# Side-chain replacements in a minibinder for a SET domain methyltransferase

The target is a SET domain-containing protein-lysine N-methyltransferase from a Candidatus Aenigmatarchaeota archaeon, possibly just one domain of it.

Target sequence: MIFAKLKVRNAAGNQKGVFAAENIENGKKMLDFPGKIVPEEKSNPLDLQISKNTVIRASSKNQIDNFLNHSCDPTACVKKKGEVFYLISIKNIKKGDEITFDYDTTDYDNKEFEFSCSCKSLKCRKMIRGFKYLDARQKKKLSRYLIPYLKRIFENQKK

Starting design: MTLKEAWEEAKEYLKYNYQKKQLKMLYQVFKKAAPEKFPKLVEVAKKNYKLSFEELLKKLKKVAN

Backbone model:
């Protein structure tokens, strides 16, 4: 389900991205993640991690959420409402802005496929490798945007 | 050269220009290739890591086939 006007276009950094095709107010649903639950050990490159052991695989390779890029200063986050995961805006988004979320709010361990982030945020972590590798300060900053399974891990680690 | 060795060597260049999803897709090309192709795949990755993702993927697939 798509709840806002979105387009897939070429982004900076030699890859495609998702962009707003209208202004979007803070706190709005933009899309959900249609697909099937698959064991994480059998995950494909485009799958969204939703627990330590499971991912969502998109219903189609051209599904818009497959093109969402990472930013350390994102415009959106992934939230679970009931049994459904949504992409929700976390700031006002102007038409033409890229829609991004922080991959470390969903991925647990991505060291094998770690990558350099070139977002222009003063808080850029530079190397993106999963929630597991964040320090305590970084985890606290992301805590309100963590997908539920990571929120539970974060809360358990405080003790 | 093992798959792990080839990927680790290539990844040290690729991780500065591509994000998670692209890296995972490039890895699948290495994983599916015959092991005798690994040195050439690494060479192509090192020389071409600044290309667009689609161009690099095409070059790597040509080597792997």
């Amino acid at each position: 389900m798509i709840f806002a006007k979105l387009k897939v276009r070429n982004a900076a950094g030699n890859q495609k991205g998702v962009f707003a095709a209208e202004n979007i107010e803070n706190g709005k649903k933009m899309l959900d993640f249609p697909g099937k639950i698959v064991p994480e050990e059998k995950s494909n490159p485009l799958d969204l991690q939703i627990s330590k052991n499971t991912v969502i695989r998109a219903s189609s390779k051209n599904q818009i959420d497959n093109f969402l890029n990472h930013s350390c200063d994102p415009t959106a986050c992934v939230k679970k409402k009931g049994e459904v995961f949504y992409l929700i805006s976390i700031k006002n988004i102007k038409k033409g802005d890229e829609i991004t979320f922080d991959y470390d709010t969903t991925d647990y361990d991505n060291k094998e496929f770690e990558f350099s982030c070139s977002c222009k945020s003063l808080k850029c972590r530079k190397m993106i490798r999963g929630f597991k590798y964040l320090d305590a300060r970084q985890k606290k900053k992301l805590s309100r945007y963590l997908i539920p399974y990571l929120k539970r891990i974060f809360e358990n680690q405080k003790k | 050269m093992t798959l792990k060795e080839a990927w680790e060597e290539a990844k040290e260049y690729l991780k500065y220009n591509y994000q998670k999803k692209q890296l995972k897709m490039l890895y699948q090309v290495f994983k599916k290739a015959a092991p005798e192709k690994f040195p050439k795949l690494v060479e192509v990755a090192k020389k071409n890591y600044k290309l667009s993702f689609e161009e690099l993927l095409k070059k790597l697939k040509k080597v792997a086939n």

This helical, 65-residue binder lies mostly against target loops. Its first helix follows the target from K111 to S116. Its second spans target P45 and L46 on one side and F113 and F115 on the other, while its fourth reaches the strand carrying target N14. All structures and binding effects described here come from computation, and none has been measured in a laboratory.

Each variant is compared with the template, the best design up to that point. Replacements always refer to the binder, and target residues are identified as such.

Variant 1. K11H+Y16T+F53Y is expected to enhance affinity and becomes the template. In helix 1, K11 rests on target E112 and hydrogen-bonds to the backbone of target K111 and E112. H11 instead lies against target F113 and E114 and bonds to the E114 backbone, a plausible role for a ring that can both pack and hydrogen-bond. The smaller T16 gives up the packing of Y16 against target S116 and M127, only brushing S116. In helix 4, Y53 loses a backbone hydrogen bond to target N14. Binder E12 also no longer sits near the like charge of target E114. No single replacement can be credited.

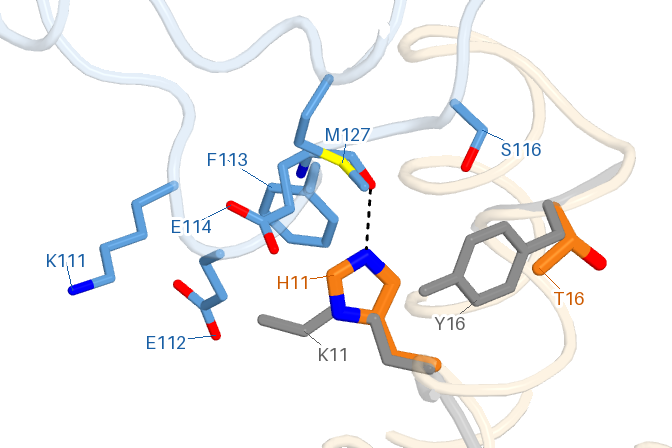
K11H and Y16T beside target E112, F113, E114, S116 and M127, with old side chains gray, new ones orange and target residues blue. Only one of the repeated predictions is pictured each time, with dashes for its possible hydrogen bonds; the description keeps to bonds found in a majority of the models.

Variant 2. W7M+K15N is predicted to destabilize the complex severely, leaving no reliable binding arrangement. Both positions are in helix 1. W7 packs against target F113 and hydrogen-bonds to the backbone of target E112, while K15 forms a salt bridge with target E114. Methionine lacks the indole ring and its NH donor, and asparagine is short and uncharged, so either loss could be responsible.

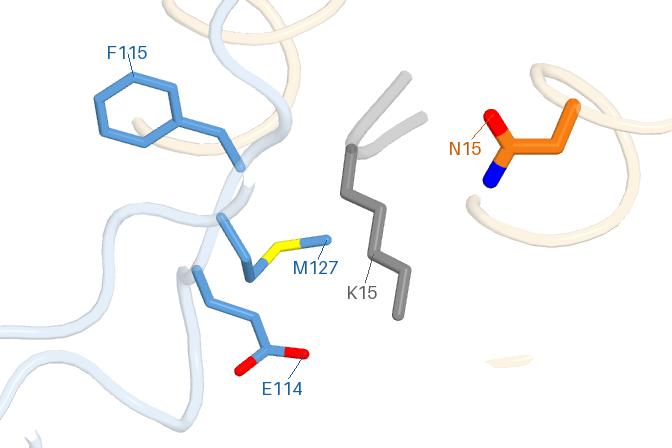
K15N, overlaid on the template's pose, near target E114, F115 and M127.

Variant 3. K21Q+Y27F+L51E is expected to hurt greatly, and the binder cannot be placed with confidence. In the template, K21 of helix 2 lies against target L46 and N66 and hydrogen-bonds to the backbone of target D65 and N66. A lysine ammonium group suits such a cluster of carbonyl oxygens, and neutral glutamine may be a poor substitute. Y27, in the same helix, contacts target F113, whereas loop residue L51 has no lasting contact.

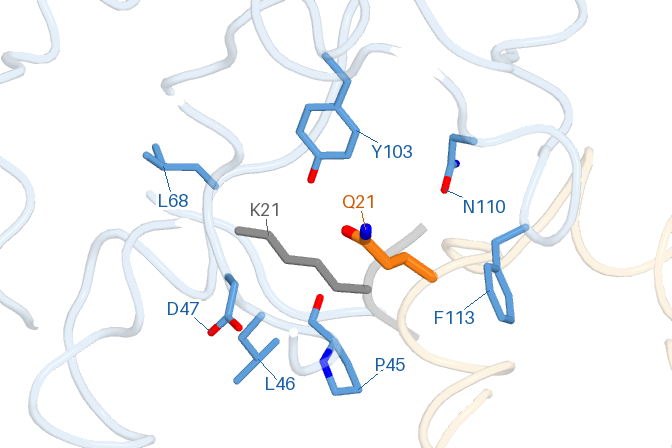
K21Q, superimposed on the template's pose, among target P45, L46, L68 and Y103.

Variant 4. With K20R+K21S+L23M, all in helix 2, predicted affinity decreases sharply. R20 retains the salt bridge to target D107 and most of the lysine's packing. S21 touches target P45 and L46 but is too short to reproduce the backbone hydrogen bonds of K21. M23 keeps target F113 and loses F115. The changes at 21 and 23 look the likelier causes.

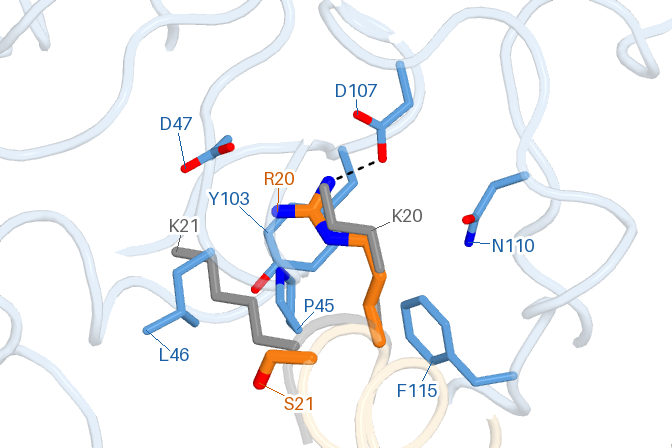
K20R and K21S with target P45, L46, Y103, D107 and F115.

Variant 5. W7L+Y18H+L51G is predicted to be very harmful, and no dependable complex emerges. In the template's loops, Y18 only grazes target F115 and L51 makes no steady contact. The clearest loss is therefore at position 7, where leucine offers neither an aromatic face to target F113 nor a side-chain donor to the target backbone. Glycine could also loosen its loop.

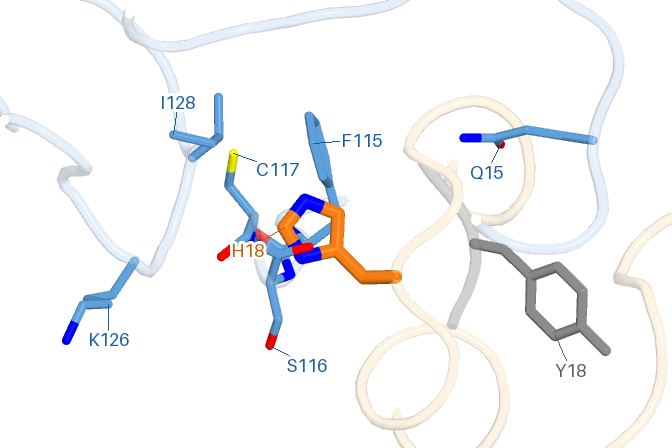
Y18H, overlaid on the template's pose, near target Q15, F115 and S116.

Variant 6. Q19L+K21Q is expected to reduce affinity greatly. Q19, in the loop before helix 2, hydrogen-bonds to the backbone of target H70. Leucine packs against target Q15 and F115 but cannot make that bond. Q21 keeps contact with target L46 while losing the bonds to target D65 and N66, which suggests that filling this space is not enough.

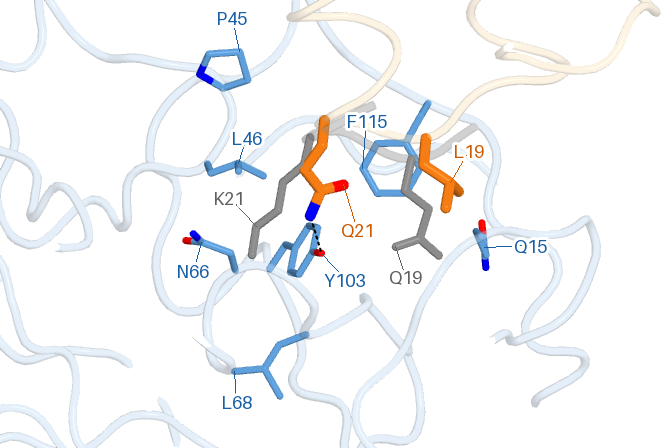
Q19L and K21Q with target Q15, L46, N66 and F115.

Variant 7. S52P+Y53H is predicted to stabilize the complex and is carried forward as the template. Proline, like the serine before it, makes only glancing contact with target N14, but H53 restores the backbone hydrogen bond to that residue. Proline restricts the backbone and may help to set the start of helix 4, although its effect cannot be separated from that of histidine. In this template, binder N17 and K50 also hydrogen-bond to target N14, E54 pairs with target K16, and K21 bonds to the backbone of target L68 as well.

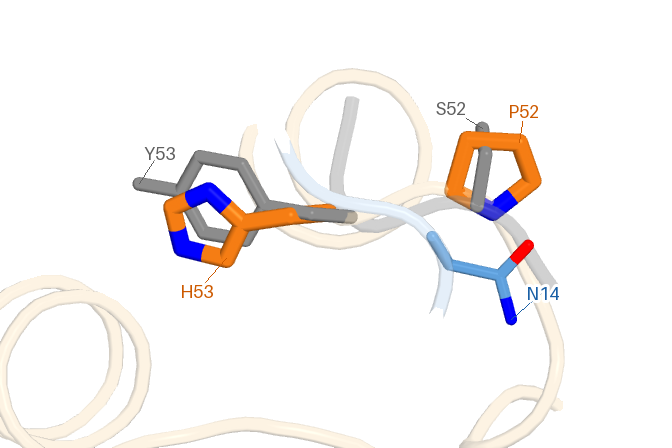
S52P and Y53H beside target N14.

Variant 8. W7F+L51D is expected to hurt badly, with no credible placement of the binder. Phenylalanine is aromatic but smaller than tryptophan, and it has no NH to offer the backbone of target E112. Aromatic character alone may thus be insufficient. However, aspartate also puts a charge where L51 lightly touches target N14, and could share the blame.

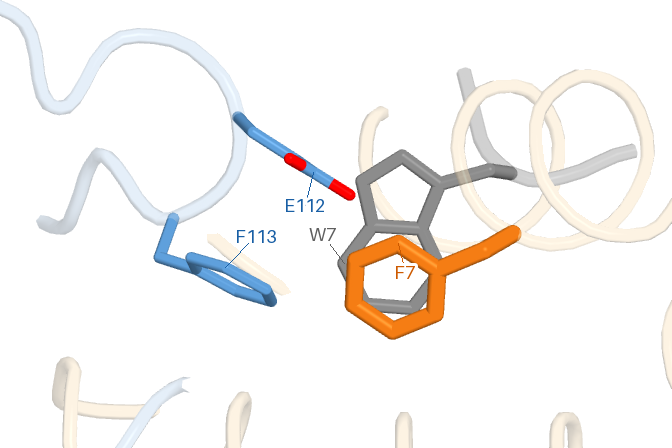
W7F next to target E112 and F113.

Variant 9. Predicted affinity falls steeply with K21T+K24E. T21 retains target L46 but none of the lysine's backbone hydrogen bonds. One turn along helix 2, K24 spans target P45 and F113, whereas the shorter, oppositely charged glutamate reaches only P45. Binder K20 gains contacts with P45, but N17 and Q19 lose their bonds to target N14 and H70, so the disturbance appears to spread.

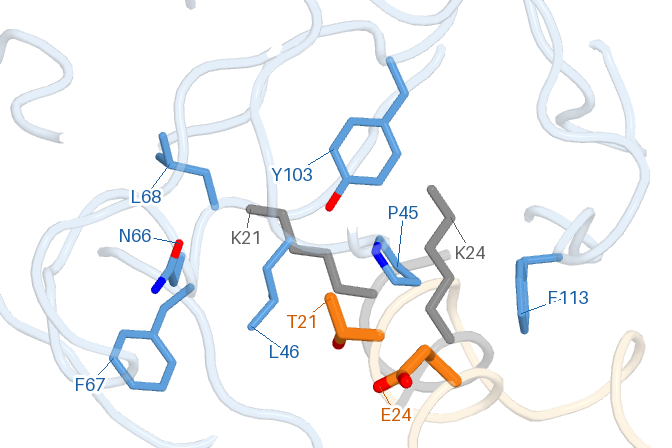
K21T and K24E with target P45, L46, N66, L68 and F113.

Variant 10. K21R+L23N+H53R is predicted to destabilize the complex strongly. Arginine preserves the charge at 21 and lies against target L46 and F67, yet it makes none of the backbone hydrogen bonds. Its broad, flat guanidinium group may not fit where an ammonium group does. Polar N23 scarcely engages target F113 and F115, the rings that leucine packs against, and R53 loses hold of target N14.

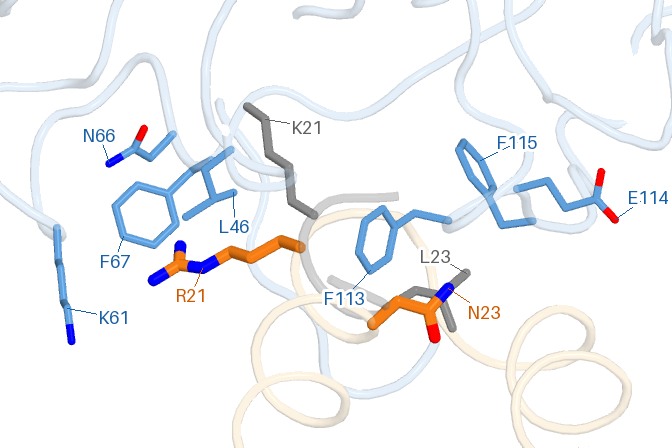
K21R and L23N with target L46, N66, F67, F113 and F115.

Variant 11. W7L+Q22S+L23I is expected to reduce affinity by a large margin. L7 makes no persistent contact, forfeiting the tryptophan's hold on target E112 and F113. I23 only skims target F113 and F115, perhaps because branching near the backbone puts its bulk in the wrong place. In helix 2, S22 trades packing against target Q15 for a hydrogen bond to it, which evidently does not offset the losses.

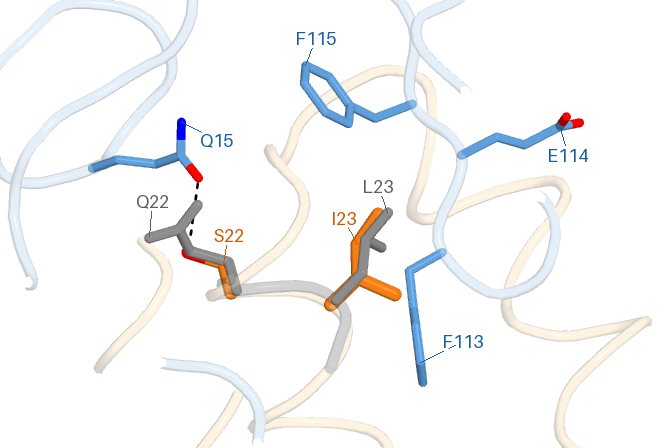
Q22S and L23I with target Q15, F113 and F115.

Variant 12. K50R+H53F is predicted to be harmful. Loop residue K50 and H53 both hydrogen-bond to target N14 through their backbones, and neither new residue keeps a steady contact. Binder P52 settles against N14, but the bond from N17 and the salt bridge between E54 and target K16 disappear. The new side chains may shift this whole edge of the interface.

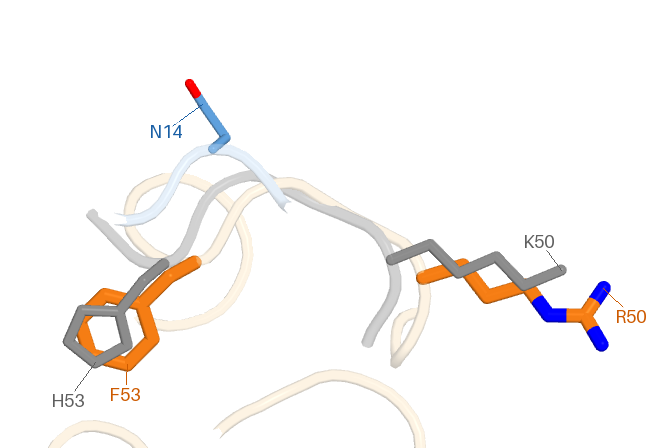
K50R and H53F near target N14.

Variant 13. Q22E+Y27F is predicted to be harmless but no improvement, so the template stays. Glutamate packs against target Q15 as the similarly shaped glutamine does, and phenylalanine keeps the contact with target F113. The tyrosine hydroxyl seems dispensable, which makes Y27F an unlikely cause of the result in variant 3.

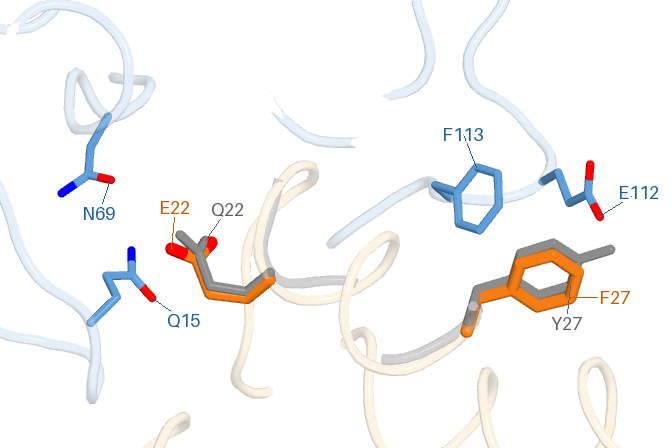
Q22E and Y27F with target Q15 and F113.

Variant 14. N17R+Q28S+K50N leaves predicted affinity about the same and is not adopted. At the end of helix 1, R17 loses the hydrogen bond to target N14, and in helix 2 the short S28 no longer reaches target P45. Both contacts appear to be minor. N50 keeps the bond to target N14, as is reasonable for one made through the backbone.

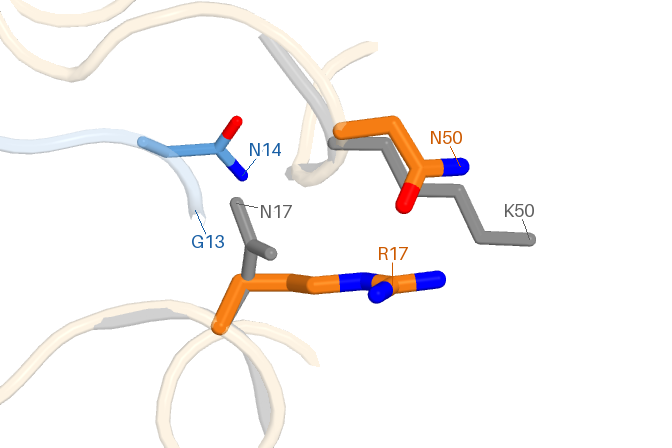
N17R and K50N beside target G13 and N14.

Variant 15. P52E+H53F is expected to hurt. Glutamate touches target N14 as lightly as proline does, but lacks its rigidity. F53 loses the backbone bond to N14, and binder E54 again parts from target K16. Phenylalanine makes that backbone bond in the starting design, so the loss probably depends on its surroundings as well as on the side chain.

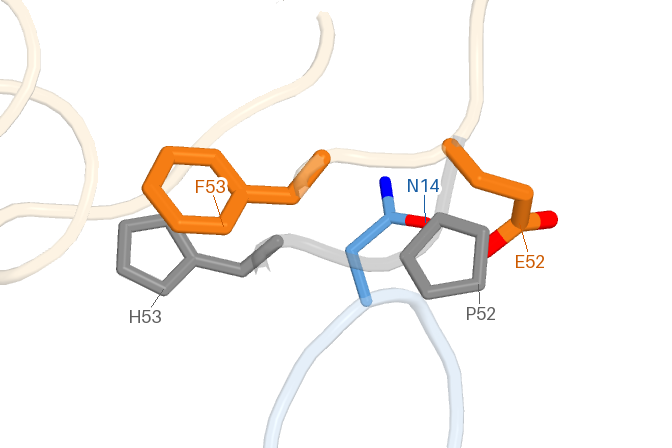
P52E and H53F beside target N14.

Variant 16. For K21Q+L51Y, predicted affinity decreases greatly. Q21 again touches only target L46, without the hydrogen bonds to target D65, N66 and L68. Y51 is no more engaged with target N14 than leucine is, while binder Q19 and H53 lose their bonds to target H70 and N14. The recurring pattern points to the missing lysine, though it is never replaced alone.

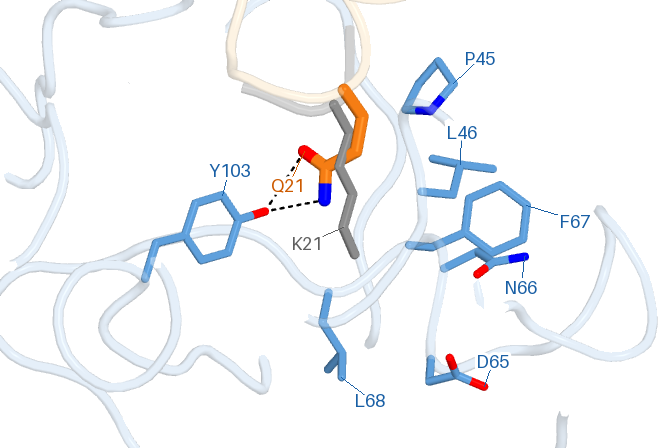
K21Q among target L46, D65, N66 and L68.

Variant 17. Q19R+P52T+H53F is predicted to be very harmful. R19 packs against target Q15 and F115 but loses H70, and both replacements at the start of helix 4 leave only faint contact with target N14. Binder Q22 gains a bond to the N14 backbone, while K21 loses its bond to target D65 and E54 its salt bridge. The bulky arginine may disturb the nearby lysine site, adding to the cost of changing 52 and 53.

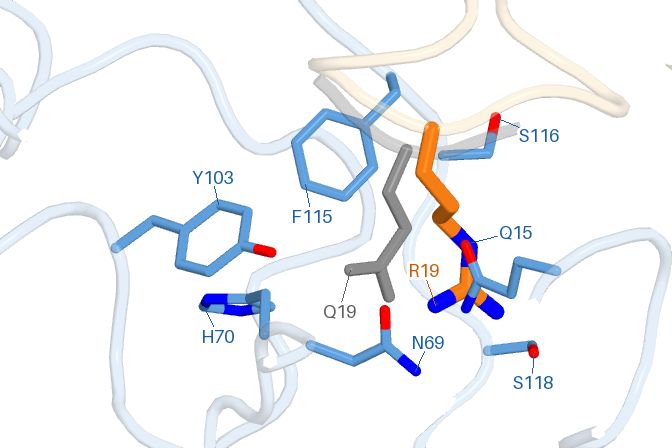
Q19R with target Q15, N69, H70 and F115.

Variant 18. Q19G+Q22G is expected to reduce affinity markedly. G19 loses target H70 and merely brushes target Q15 and F115, and G22 no longer contacts Q15. Binder N17 and E54 also lose their polar partners. Besides removing side chains, glycine adds flexibility and is a poor helix former, so the pair may unsettle the turn that carries K20 and K21.

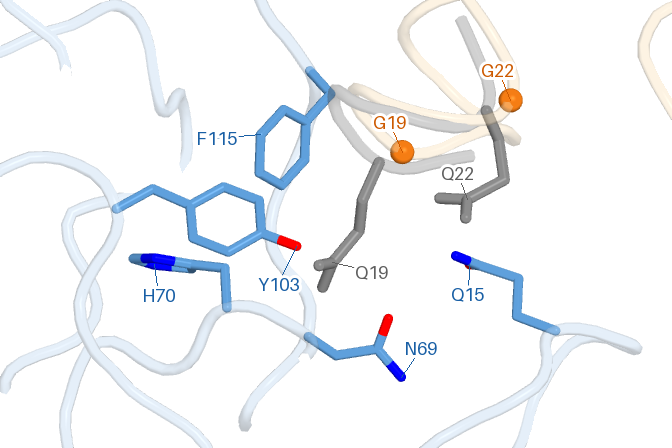
Q19G and Q22G near target Q15, H70 and F115.

Variant 19. Q19G+E54Y is predicted to be roughly neutral, and the template is retained. G19 again gives up target H70, and Y54 in helix 4 cannot form the salt bridge with target K16. Binder Q22 and H53 lose their contacts too, and the only gain is M25 packing against target L46. The contacts do not explain why so much loss is tolerated. The comparison does suggest that the penalty in variant 18 comes from Q22G or from the two glycines together.

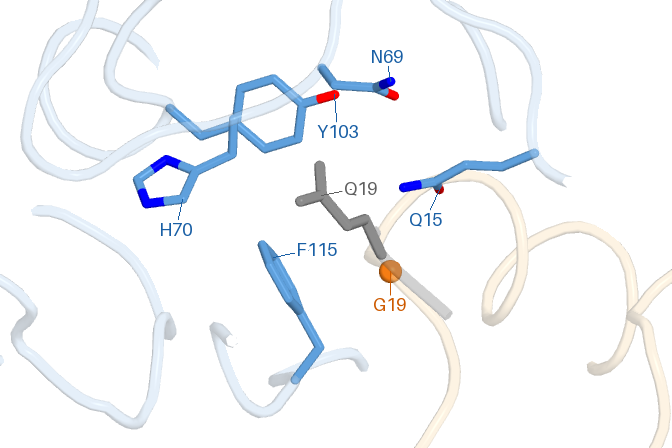
Q19G near target Q15, N69, H70 and F115.

The best design overall is variant 7, which differs from the start by K11H+Y16T+S52P+F53H. Its interface is modelled with confidence, and its predicted binding is far better than that of the starting design.

Final design: MTLKEAWEEAHEYLKTNYQKKQLKMLYQVFKKAAPEKFPKLVEVAKKNYKLPHEELLKKLKKVAN

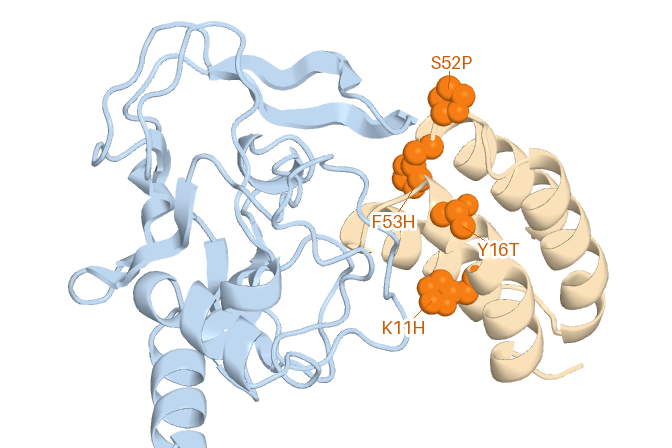
The final complex, with the target pale blue, the binder pale orange and the side chains that differ from the start as orange spheres.

What does this target want from a binder? Because every variant combines replacements, the preferences at single positions are inferences. The predictions most consistently favor lysine at 21, whose ammonium group can serve the backbone carbonyls of target D65, N66 and L68, and tryptophan at 7, which both packs against target F113 and bonds to the E112 backbone. They also favor leucine at 23 against target F113 and F115, with an aromatic ring at 27, either tyrosine or phenylalanine. The favored designs keep lysines at 15 and 20 opposite target E114 and D107, and another at 24 across target P45 and F113, though the evidence for each is thinner.

The predicted gains come with histidine at 11 alongside threonine at 16, and with proline and histidine at 52 and 53 beside target N14. Positions 17, 28 and 54 appear permissive, 50 accepts asparagine, and 22 accepts glutamate. The predictions argue against smaller side chains at 7, any tested substitute at 21 including arginine, polar or β-branched residues at 23, glycines at both 19 and 22, and exchanging H53 for phenylalanine or arginine.